# Learning an interface one swap at a time: an antibody Fv against a DUF6922 protein

The target is the DUF6922 domain-containing protein from Candidatus Altarchaeales: MKQRAKGNLPEDFRKYFWDCEFDELIMEKYPKFIAERILCFGNIKEIKWLLTKLNKDMFLKISTTSRRLDERTKNFWKIYFQNE

The starting binder is an antibody Fv, with heavy-chain residues marked H: and light-chain residues L:, each chain numbered sequentially from its first residue: VH: QVQLTESGPGLVAPSQSLSITCTVSGFSVSSSQMHWVRQPPGKGLEWLVVIDRDDSKYYNSALKSRLSISKDNSKSQVFLKMNSLQTDDTAMYYCARNASLEYWGQGTTLTVSS VL: DIELTQSPATLSVTPGDSVSLSCRASQSLVLSLHWYQQKSHESPRLLIKYDYILESGIPSRFSGSGSGTDFTLSINSVETEDFGMYFCQQTQTRILTFGGGTKLEIK

Predicted starting complex, target first:
Amino acid sequence: MKQRAKGNLPEDFRKYFWDCEFDELIMEKYPKFIAERILCFGNIKEIKWLLTKLNKDMFLKISTTSRRLDERTKNFWKIYFQNE
Amino acid sequence: QVQLTESGPGLVAPSQSLSITCTVSGFSVSSSQMHWVRQPPGKGLEWLVVIDRDDSKYYNSALKSRLSISKDNSKSQVFLKMNSLQTDDTAMYYCARNASLEYWGQGTTLTVSS
Amino acid sequence: DIELTQSPATLSVTPGDSVSLSCRASQSLVLSLHWYQQKSHESPRLLIKYDYILESGIPSRFSGSGSGTDFTLSINSVETEDFGMYFCQQTQTRILTFGGGTKLEIK
């Protein structure tokens, strides 16, 4: 019998994963996918949560290089990390 | 183990209605999106309808007036109804689980012929 | 509705060749493009989900790439069991659509 994995995302993030098995979605298993969805669709609250859970180097890489993000968004994160 | 099995009438005359049942095991219908997809002989896949966990329903825009979907969680069943059948509704009919369609039934053939 | 256009319609190859199958969307998709294989007289099988995630149990010679409106399914070193039909599907909206399919056949 396969053991069901328990998801670990806040319940109010469900709307950004409308086409997923959200209750089984684990941050550590799909960090790039989850980070990209949150960066594309989320508000500042969700992005702040992501910063507390995702490795800083991985966040920097995704937020500045992802093909899913527009150039304006990527430029914002490049400047943000220069000032940190 | 996840299984989906479609069953239907096989042969139906034009203008009549279709009723097809998807019986599932290995997961709860109430915890998944359930989809219907059809494939005419020798042709591609055409998505028909979904019923979500909260009973929200979304339909293929061209077929919406002829389709309905329902489910019975206690029987682990999903039901497709299609009215006003025509010969070009002849196809293999599949049920599938969730938006990524990770599990499919084996399909059931519907032939619409006089 | 979002239209998906697959090309080529047919691709003839020899086992061991590497191939790329194209899916183009009528509007931008964000992590919502999926790929399926269908062999003769079988149900479709999920290969790649959410643009690039390999489904469990699918060989690593399959990969998905692309973003926006242009997506590619790649097969490194085609094996004899890979011949069949390939479809893309999108979940950007709640109304799902499929591409018309690409037939991968033996040369």

Nothing here is measured in a laboratory: the structures are computed, and each swap is judged by how favorably a structure-prediction model rates the resulting interface.

## 1. L:Lys49 to Tyr

What happens when a framework lysine at the edge of the light chain's contact surface becomes a tyrosine? In the starting design, L:Lys49 makes only slight contact with the target's Tyr30.

The variant is a far poorer predicted binder, so the starting design remains the working design. The model no longer settles on a reliable placement for Tyr49. The swap trades a flexible, charged chain for a bulky ring, which may fit badly here, but so slight an original contact does not explain so large a drop.

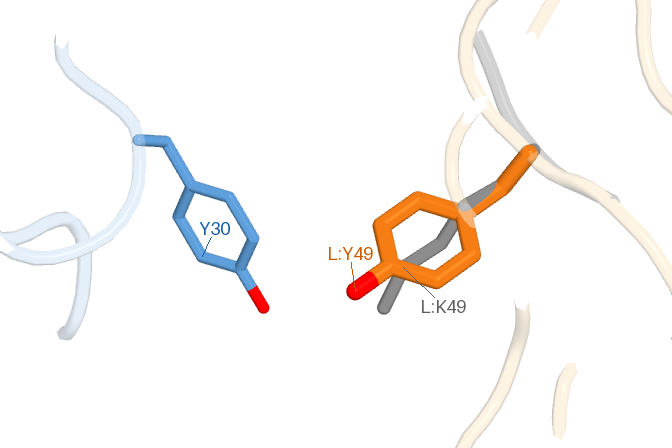
L:Lys49 to Tyr beside the target's Tyr30, with the old side chain in gray, the new one in orange and the target in blue. In every panel, a dashed line is a polar contact in that particular model; the discussion ignores those that don't recur across predictions.

## 2. L:Tyr50 to Arg

Can a long, positively charged side chain stand in for the tyrosine at the start of CDR-L2? L:Tyr50 lies against the target's Asp19, Cys20 and Phe33, and its side chain hydrogen-bonds to the backbone of Asp19.

This swap gives a far poorer predicted binder, and the working design is unchanged. Arg50 has no trustworthy modelled position, so its new contacts cannot be read. Losing an aromatic ring that covers Phe33 is a plausible part of the cost.

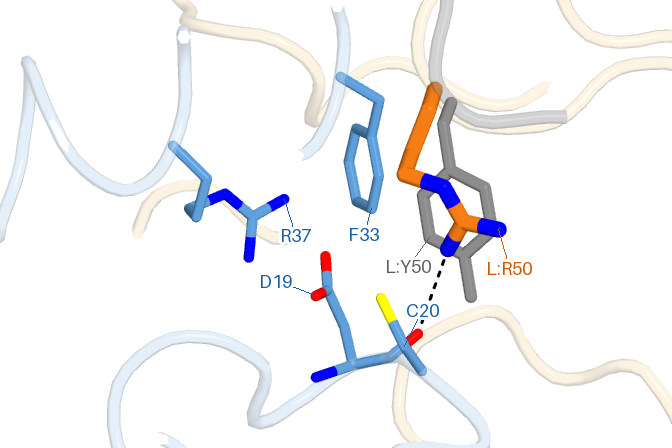
L:Tyr50 to Arg, shown with the target's Asp19, Cys20, Phe33 and Arg37.

## 3. L:Ser32 to Tyr

Is there room for a large aromatic residue in CDR-L1, where a small serine sits? L:Ser32 only grazes the target's Asp19 and Arg37.

Despite reaching more of the target, the variant is a far poorer predicted binder, and the working design stands. Tyr32 now lies against Trp18, Asp19, Arg37 and Phe41, and L:Val30 gains contact with Arg68. Meanwhile L:Thr91 loses its hydrogen bonds to Trp18 and Asp19, and H:Glu102 no longer sits near the like-charged Glu21. The added bulk probably disturbs neighboring contacts that matter more than the new ones.

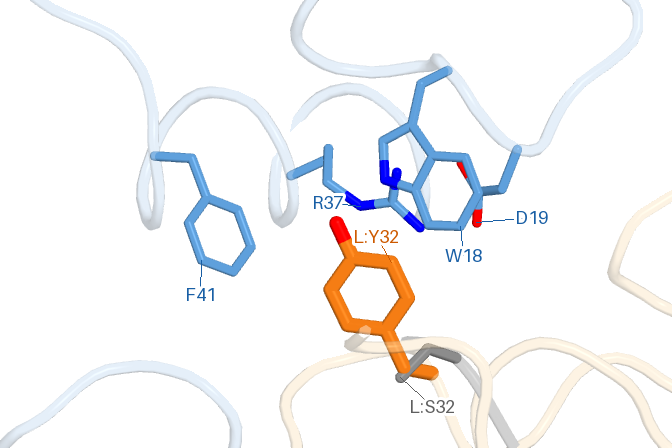
L:Ser32 to Tyr among the target's Trp18, Asp19, Arg37 and Phe41.

## 4. L:Leu31 to Arg

What if the leucine in CDR-L1 takes on a positive charge? L:Leu31 nestles against the target's Phe33, Glu36, Arg37 and Arg68, and its backbone hydrogen-bonds to Arg37.

The result is a far poorer predicted binder; the working design does not change. No dependable position emerges for Arg31. A likely reason is charge: two of the leucine's neighbors are arginines, which would repel a third, even with Glu36 nearby.

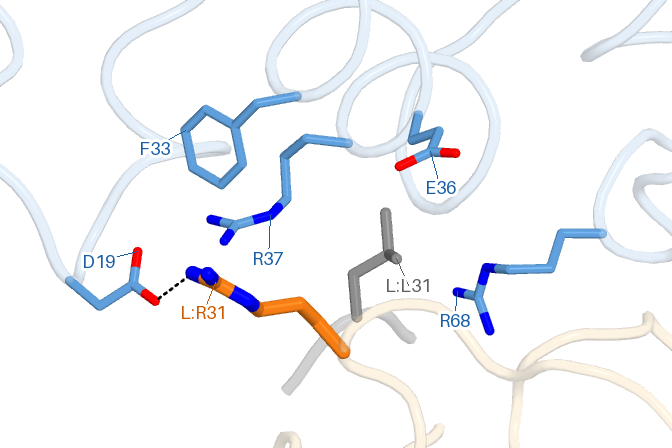
L:Leu31 to Arg near the target's Asp19, Phe33, Glu36, Arg37 and Arg68.

## 5. L:Arg94 to Gly

How much does an arginine at the rim of CDR-L3 contribute? L:Arg94 has only a light touch on the target's Trp18, and glycine removes its side chain entirely.

Predicted binding suffers badly: this is a far poorer predicted binder, and the working design is retained. The model offers no reliable pose for Gly94. The faint contact with Trp18 does not account for the size of the loss, though glycine's extra flexibility might unsettle the loop.

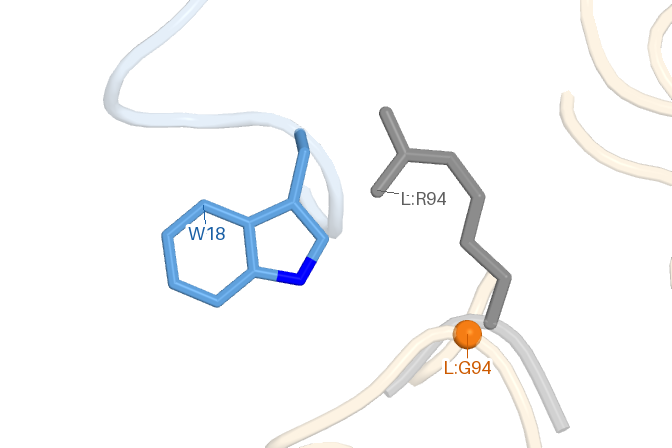
L:Arg94 to Gly facing the target's Trp18.

## 6. L:Val30 to Ala

Does trimming a small hydrophobic side chain in CDR-L1 matter? L:Val30 rests against the target's Cys40 and Phe41.

It does: the variant is a poorer predicted binder, though the drop is less severe than a collapse, and the working design holds. Ala30 keeps no steady contact with the target. The simplest inference is that alanine is too short to fill the space beside Cys40 and Phe41.

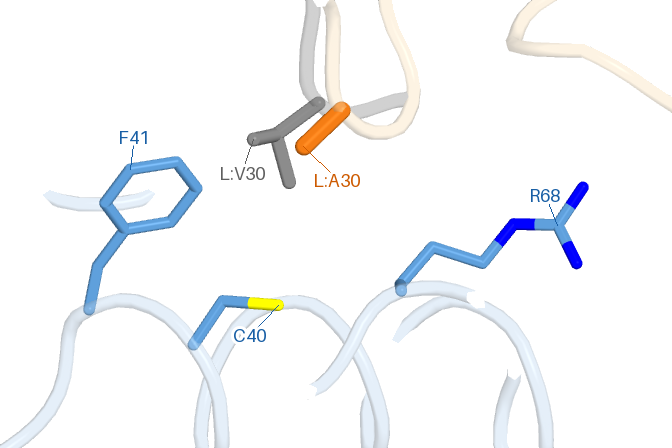
L:Val30 to Ala beside the target's Cys40, Phe41 and Arg68.

## 7. H:Asn98 to Ala

Is a polar side chain needed in CDR-H3 where it meets an acidic residue? H:Asn98 both hydrogen-bonds to the target's Glu21 and lies against it.

With alanine here, the design is a better predicted binder, and it becomes the working design. Ala98 still sits against Glu21 but gives up the hydrogen bond. The contacts alone do not explain the gain; perhaps a small nonpolar side chain is cheaper to bury than a polar one.

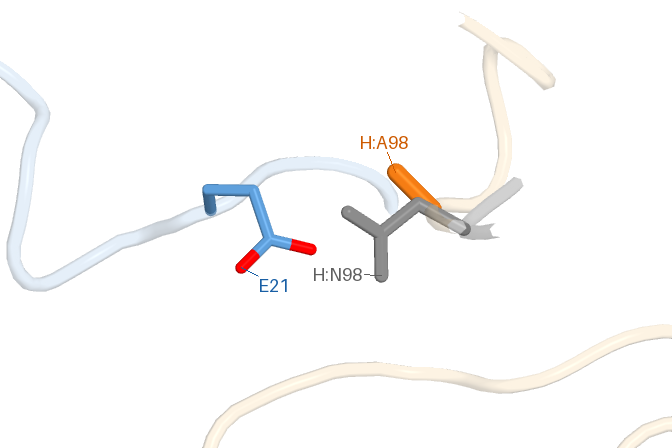
H:Asn98 to Ala next to the target's Glu21.

## 8. H:Ala99 to Gly, L:Val30 to Ile and L:Thr91 to Ser

What do three conservative swaps do together? H:Ala99 lies against the target's Asp19. L:Val30 touches Cys40, Phe41 and, in this working design, Arg68. L:Thr91 packs on Asp19 and hydrogen-bonds to it, while its backbone hydrogen-bonds to Trp18.

The trio makes a better predicted binder, and all three swaps carry forward. Gly99 forms a backbone-to-backbone hydrogen bond with Asp19, Ile30 keeps Cys40 and Phe41, and Ser91 preserves every contact of the threonine. Elsewhere, the backbone of H:Gln33 gains a hydrogen bond to Glu21, and H:Arg53 packs on Arg14. Since the swaps arrive together, none can be credited alone.

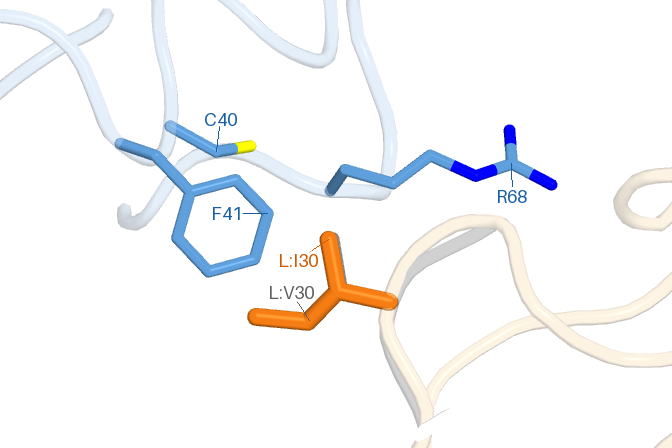
L:Val30 to Ile with the target's Cys40, Phe41 and Arg68.

## 9. H:Ala98 to Val, L:Ser32 to Ala and L:Tyr52 to Ser

Can the interface absorb one slightly larger residue and two smaller ones? H:Ala98 packs on the target's Glu21, and L:Ser32 brushes Asp19 and Arg37. L:Tyr52 does much more: it covers Lys32 and Arg68, and its side chain hydrogen-bonds to Glu36 and to the backbone of Phe33.

Together they give a far poorer predicted binder, leaving the working design as it was. None of the three new residues has a reliable modelled placement. Losing the tyrosine's broad contacts is a natural suspect, but the bundle cannot show which swap does the damage.

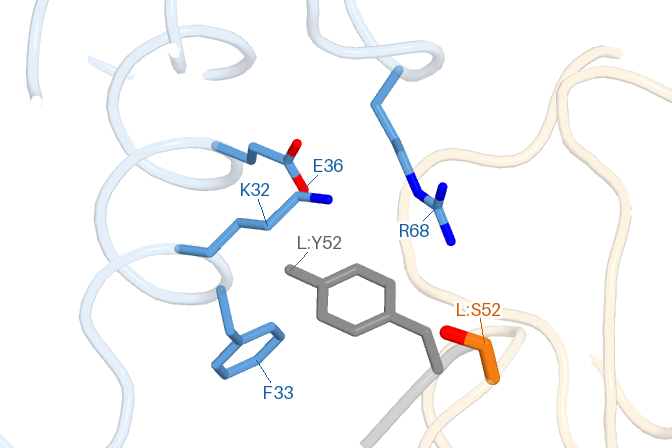
L:Tyr52 to Ser amid the target's Lys32, Phe33, Glu36 and Arg68.

## 10. H:Ser31 to Gly

Does the serine in CDR-H1 earn its place? H:Ser31 comes only marginally near the target's Glu21 and Asp23.

As a predicted binder, the variant is about equal to the working design, which is kept. Gly31 has the same marginal contacts. The likely reading is that the serine's small hydroxyl adds little at this spot.

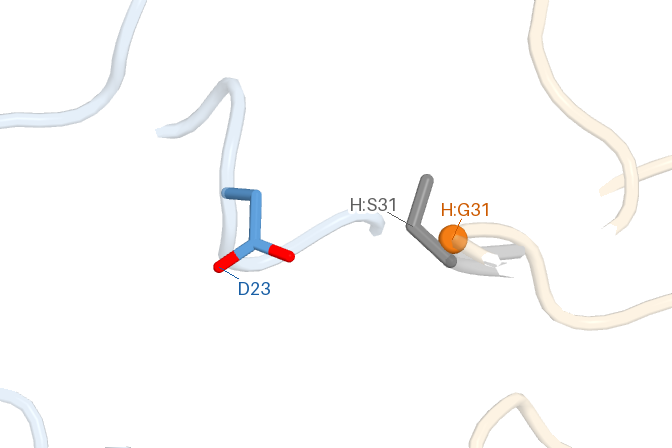
H:Ser31 to Gly near the target's Asp23.

## 11. L:Tyr50 to Lys

How does position 50 take a lysine in the current working design? L:Tyr50 still lies on the target's Asp19, Cys20 and Phe33 and hydrogen-bonds through its side chain to the backbone of Asp19.

Lysine makes a far poorer predicted binder, and the working design persists. Lys50 has no dependable pose. Though an acidic residue is close by, a positive charge evidently does not make up, in the model, for the lost tyrosine ring.

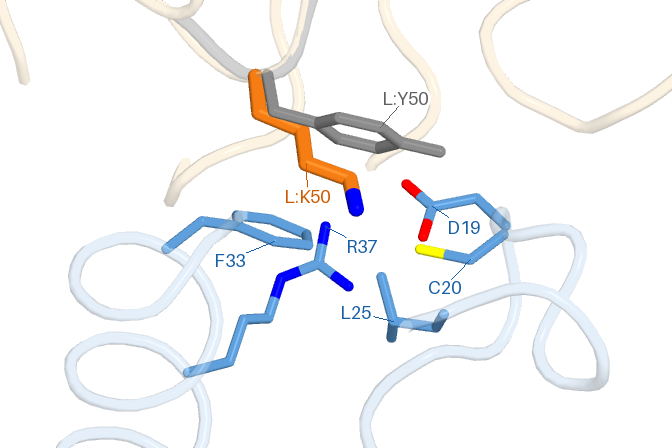
L:Tyr50 to Lys, drawn with the target's Asp19, Cys20, Leu25, Phe33 and Arg37.

## 12. L:Tyr50 to Arg, in the newer background

Does the arginine from step 2 fare the same now that other positions have changed? The tyrosine it replaces has the same contacts with Asp19, Cys20 and Phe33 as before.

This time the variant is a predicted binder on a par with the working design, which is not replaced. Arg50 packs on Phe33 alone, but the backbone of L:Ile30 gains a hydrogen bond to Arg37, and L:Ser67 gains contacts with Arg67. H:Glu102 also loses its closeness to the like-charged Glu24. These gains may offset the lost tyrosine contacts, yet they do not settle why the background matters so much.

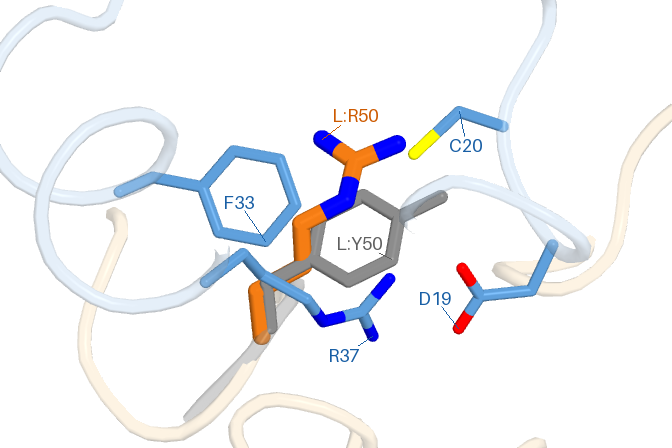
L:Tyr50 to Arg in the newer background, with the target's Asp19, Cys20, Phe33 and Arg37.

## 13. L:Gln92 to Glu

What does a negative charge do in CDR-L3? The neutral L:Gln92 has slight contact with the target's Trp18 and Phe41.

The swap yields a far poorer predicted binder, and the working design remains. Glu92 keeps only a slight touch on Trp18. Nearby, H:Gln33 loses its backbone hydrogen bond to Glu21, and L:Tyr50 no longer packs on Asp19. Repulsion from this acidic stretch of the target is a reasonable inference.

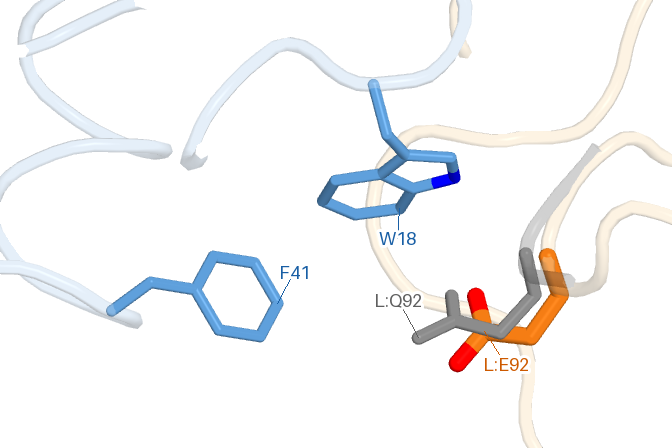
L:Gln92 to Glu close to the target's Trp18 and Phe41.

## 14. H:Arg97 to Gln, H:Ser100 to Asp and L:Tyr52 to Thr

What if CDR-H3 becomes less positive while L:Tyr52 shrinks? H:Arg97 packs on the target's Glu21 and forms a salt bridge with Glu24. H:Ser100 skims Asp19. L:Tyr52 holds its contacts with Lys32, Phe33, Glu36 and Arg68.

The combination is a far poorer predicted binder, so the working design stays put. All three new residues lack a reliable pose. Removing a positive charge and adding a negative one opposite acidic residues would be expected to hurt, as would losing the tyrosine, but their shares cannot be separated.

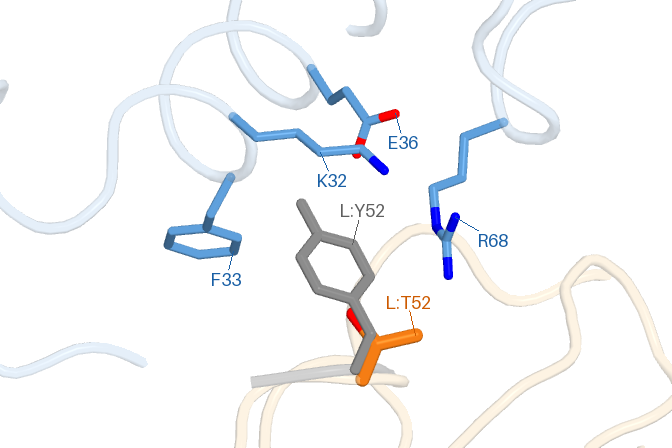
L:Tyr52 to Thr around the target's Lys32, Phe33, Glu36 and Arg68.

## 15. L:Tyr52 to Val

And if L:Tyr52 changes by itself, to a compact hydrophobic residue? At stake are its packing on the target's Lys32 and Arg68 and its side-chain hydrogen bonds to Glu36 and the backbone of Phe33.

Alone, this swap is enough to make a far poorer predicted binder; the working design is untouched. Val52 retains only a trace of contact with Arg68. Valine has neither the ring nor the hydroxyl of tyrosine, which fits the loss of both packing and hydrogen bonds.

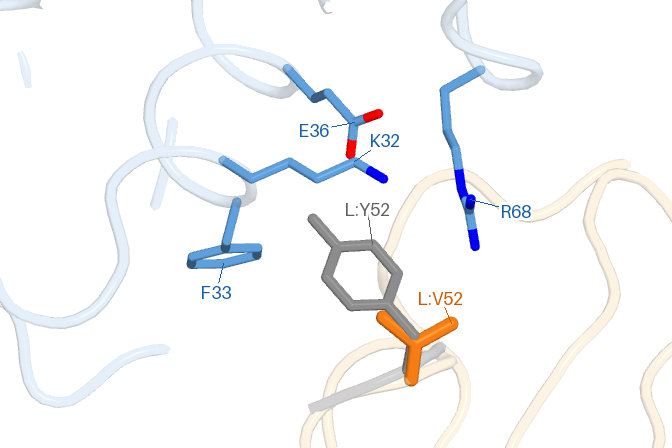
L:Tyr52 to Val beside the target's Lys32, Phe33, Glu36 and Arg68.

## 16. L:Gln92 to Phe

Would an aromatic ring suit position 92? The glutamine there makes only slight contact with the target's Trp18 and Phe41.

Phenylalanine gives a better predicted binder and becomes part of the working design. Phe92 packs on Trp18, and its backbone hydrogen-bonds to the same residue. An aromatic, uncharged side chain probably suits the tryptophan's broad surface better than glutamine does.

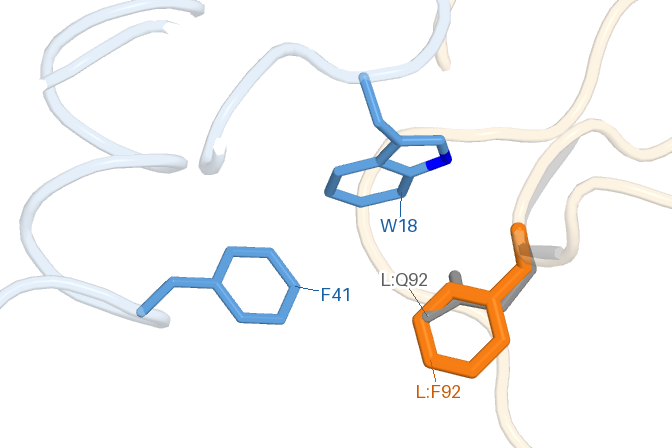
L:Gln92 to Phe against the target's Trp18 and Phe41.

## What this target wants from a binder

The best design overall is the one from step 16, a far better predicted binder than the start. It carries H:Asn98 to Ala, H:Ala99 to Gly, L:Val30 to Ile, L:Thr91 to Ser and L:Gln92 to Phe: VH: QVQLTESGPGLVAPSQSLSITCTVSGFSVSSSQMHWVRQPPGKGLEWLVVIDRDDSKYYNSALKSRLSISKDNSKSQVFLKMNSLQTDDTAMYYCARAGSLEYWGQGTTLTVSS VL: DIELTQSPATLSVTPGDSVSLSCRASQSLILSLHWYQQKSHESPRLLIKYDYILESGIPSRFSGSGSGTDFTLSINSVETEDFGMYFCQQSFTRILTFGGGTKLEIK

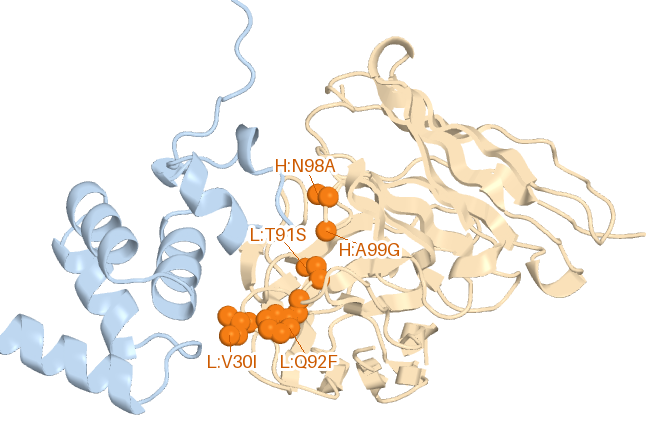
The whole final complex, with the target in pale blue, the binder in pale orange and the side chains that differ from the start as orange spheres.

The predictions favor a light chain that supplies shape and aromatic surface. Position 52 most clearly wants tyrosine: valine alone fails badly, and serine and threonine fail within bundles. Position 50 also favors tyrosine, with lysine much poorer and arginine tolerated only in the later background. Position 92 rewards phenylalanine against the target's Trp18 and punishes glutamate. Position 30 needs more hydrophobic bulk than alanine; isoleucine works, though only as part of a bundle. Leucine at 31, serine at 32, lysine at 49 and arginine at 94 are best left alone, given the single replacements tried.

On the heavy chain, alanine at 98 is favored over asparagine, while valine there is untested by itself. Glycine at 99 belongs to a successful trio. H:Arg97 faces the target's Glu21 and Glu24, so keeping its positive charge looks sensible, though it was changed only alongside other residues. Position 31 tolerates glycine.

What to avoid follows from the same pattern: new negative charge near the target's Asp19 and Glu21, new positive charge beside its Arg37 and Arg68, and bulk added merely to gain contacts, as L:Ser32 to Tyr shows.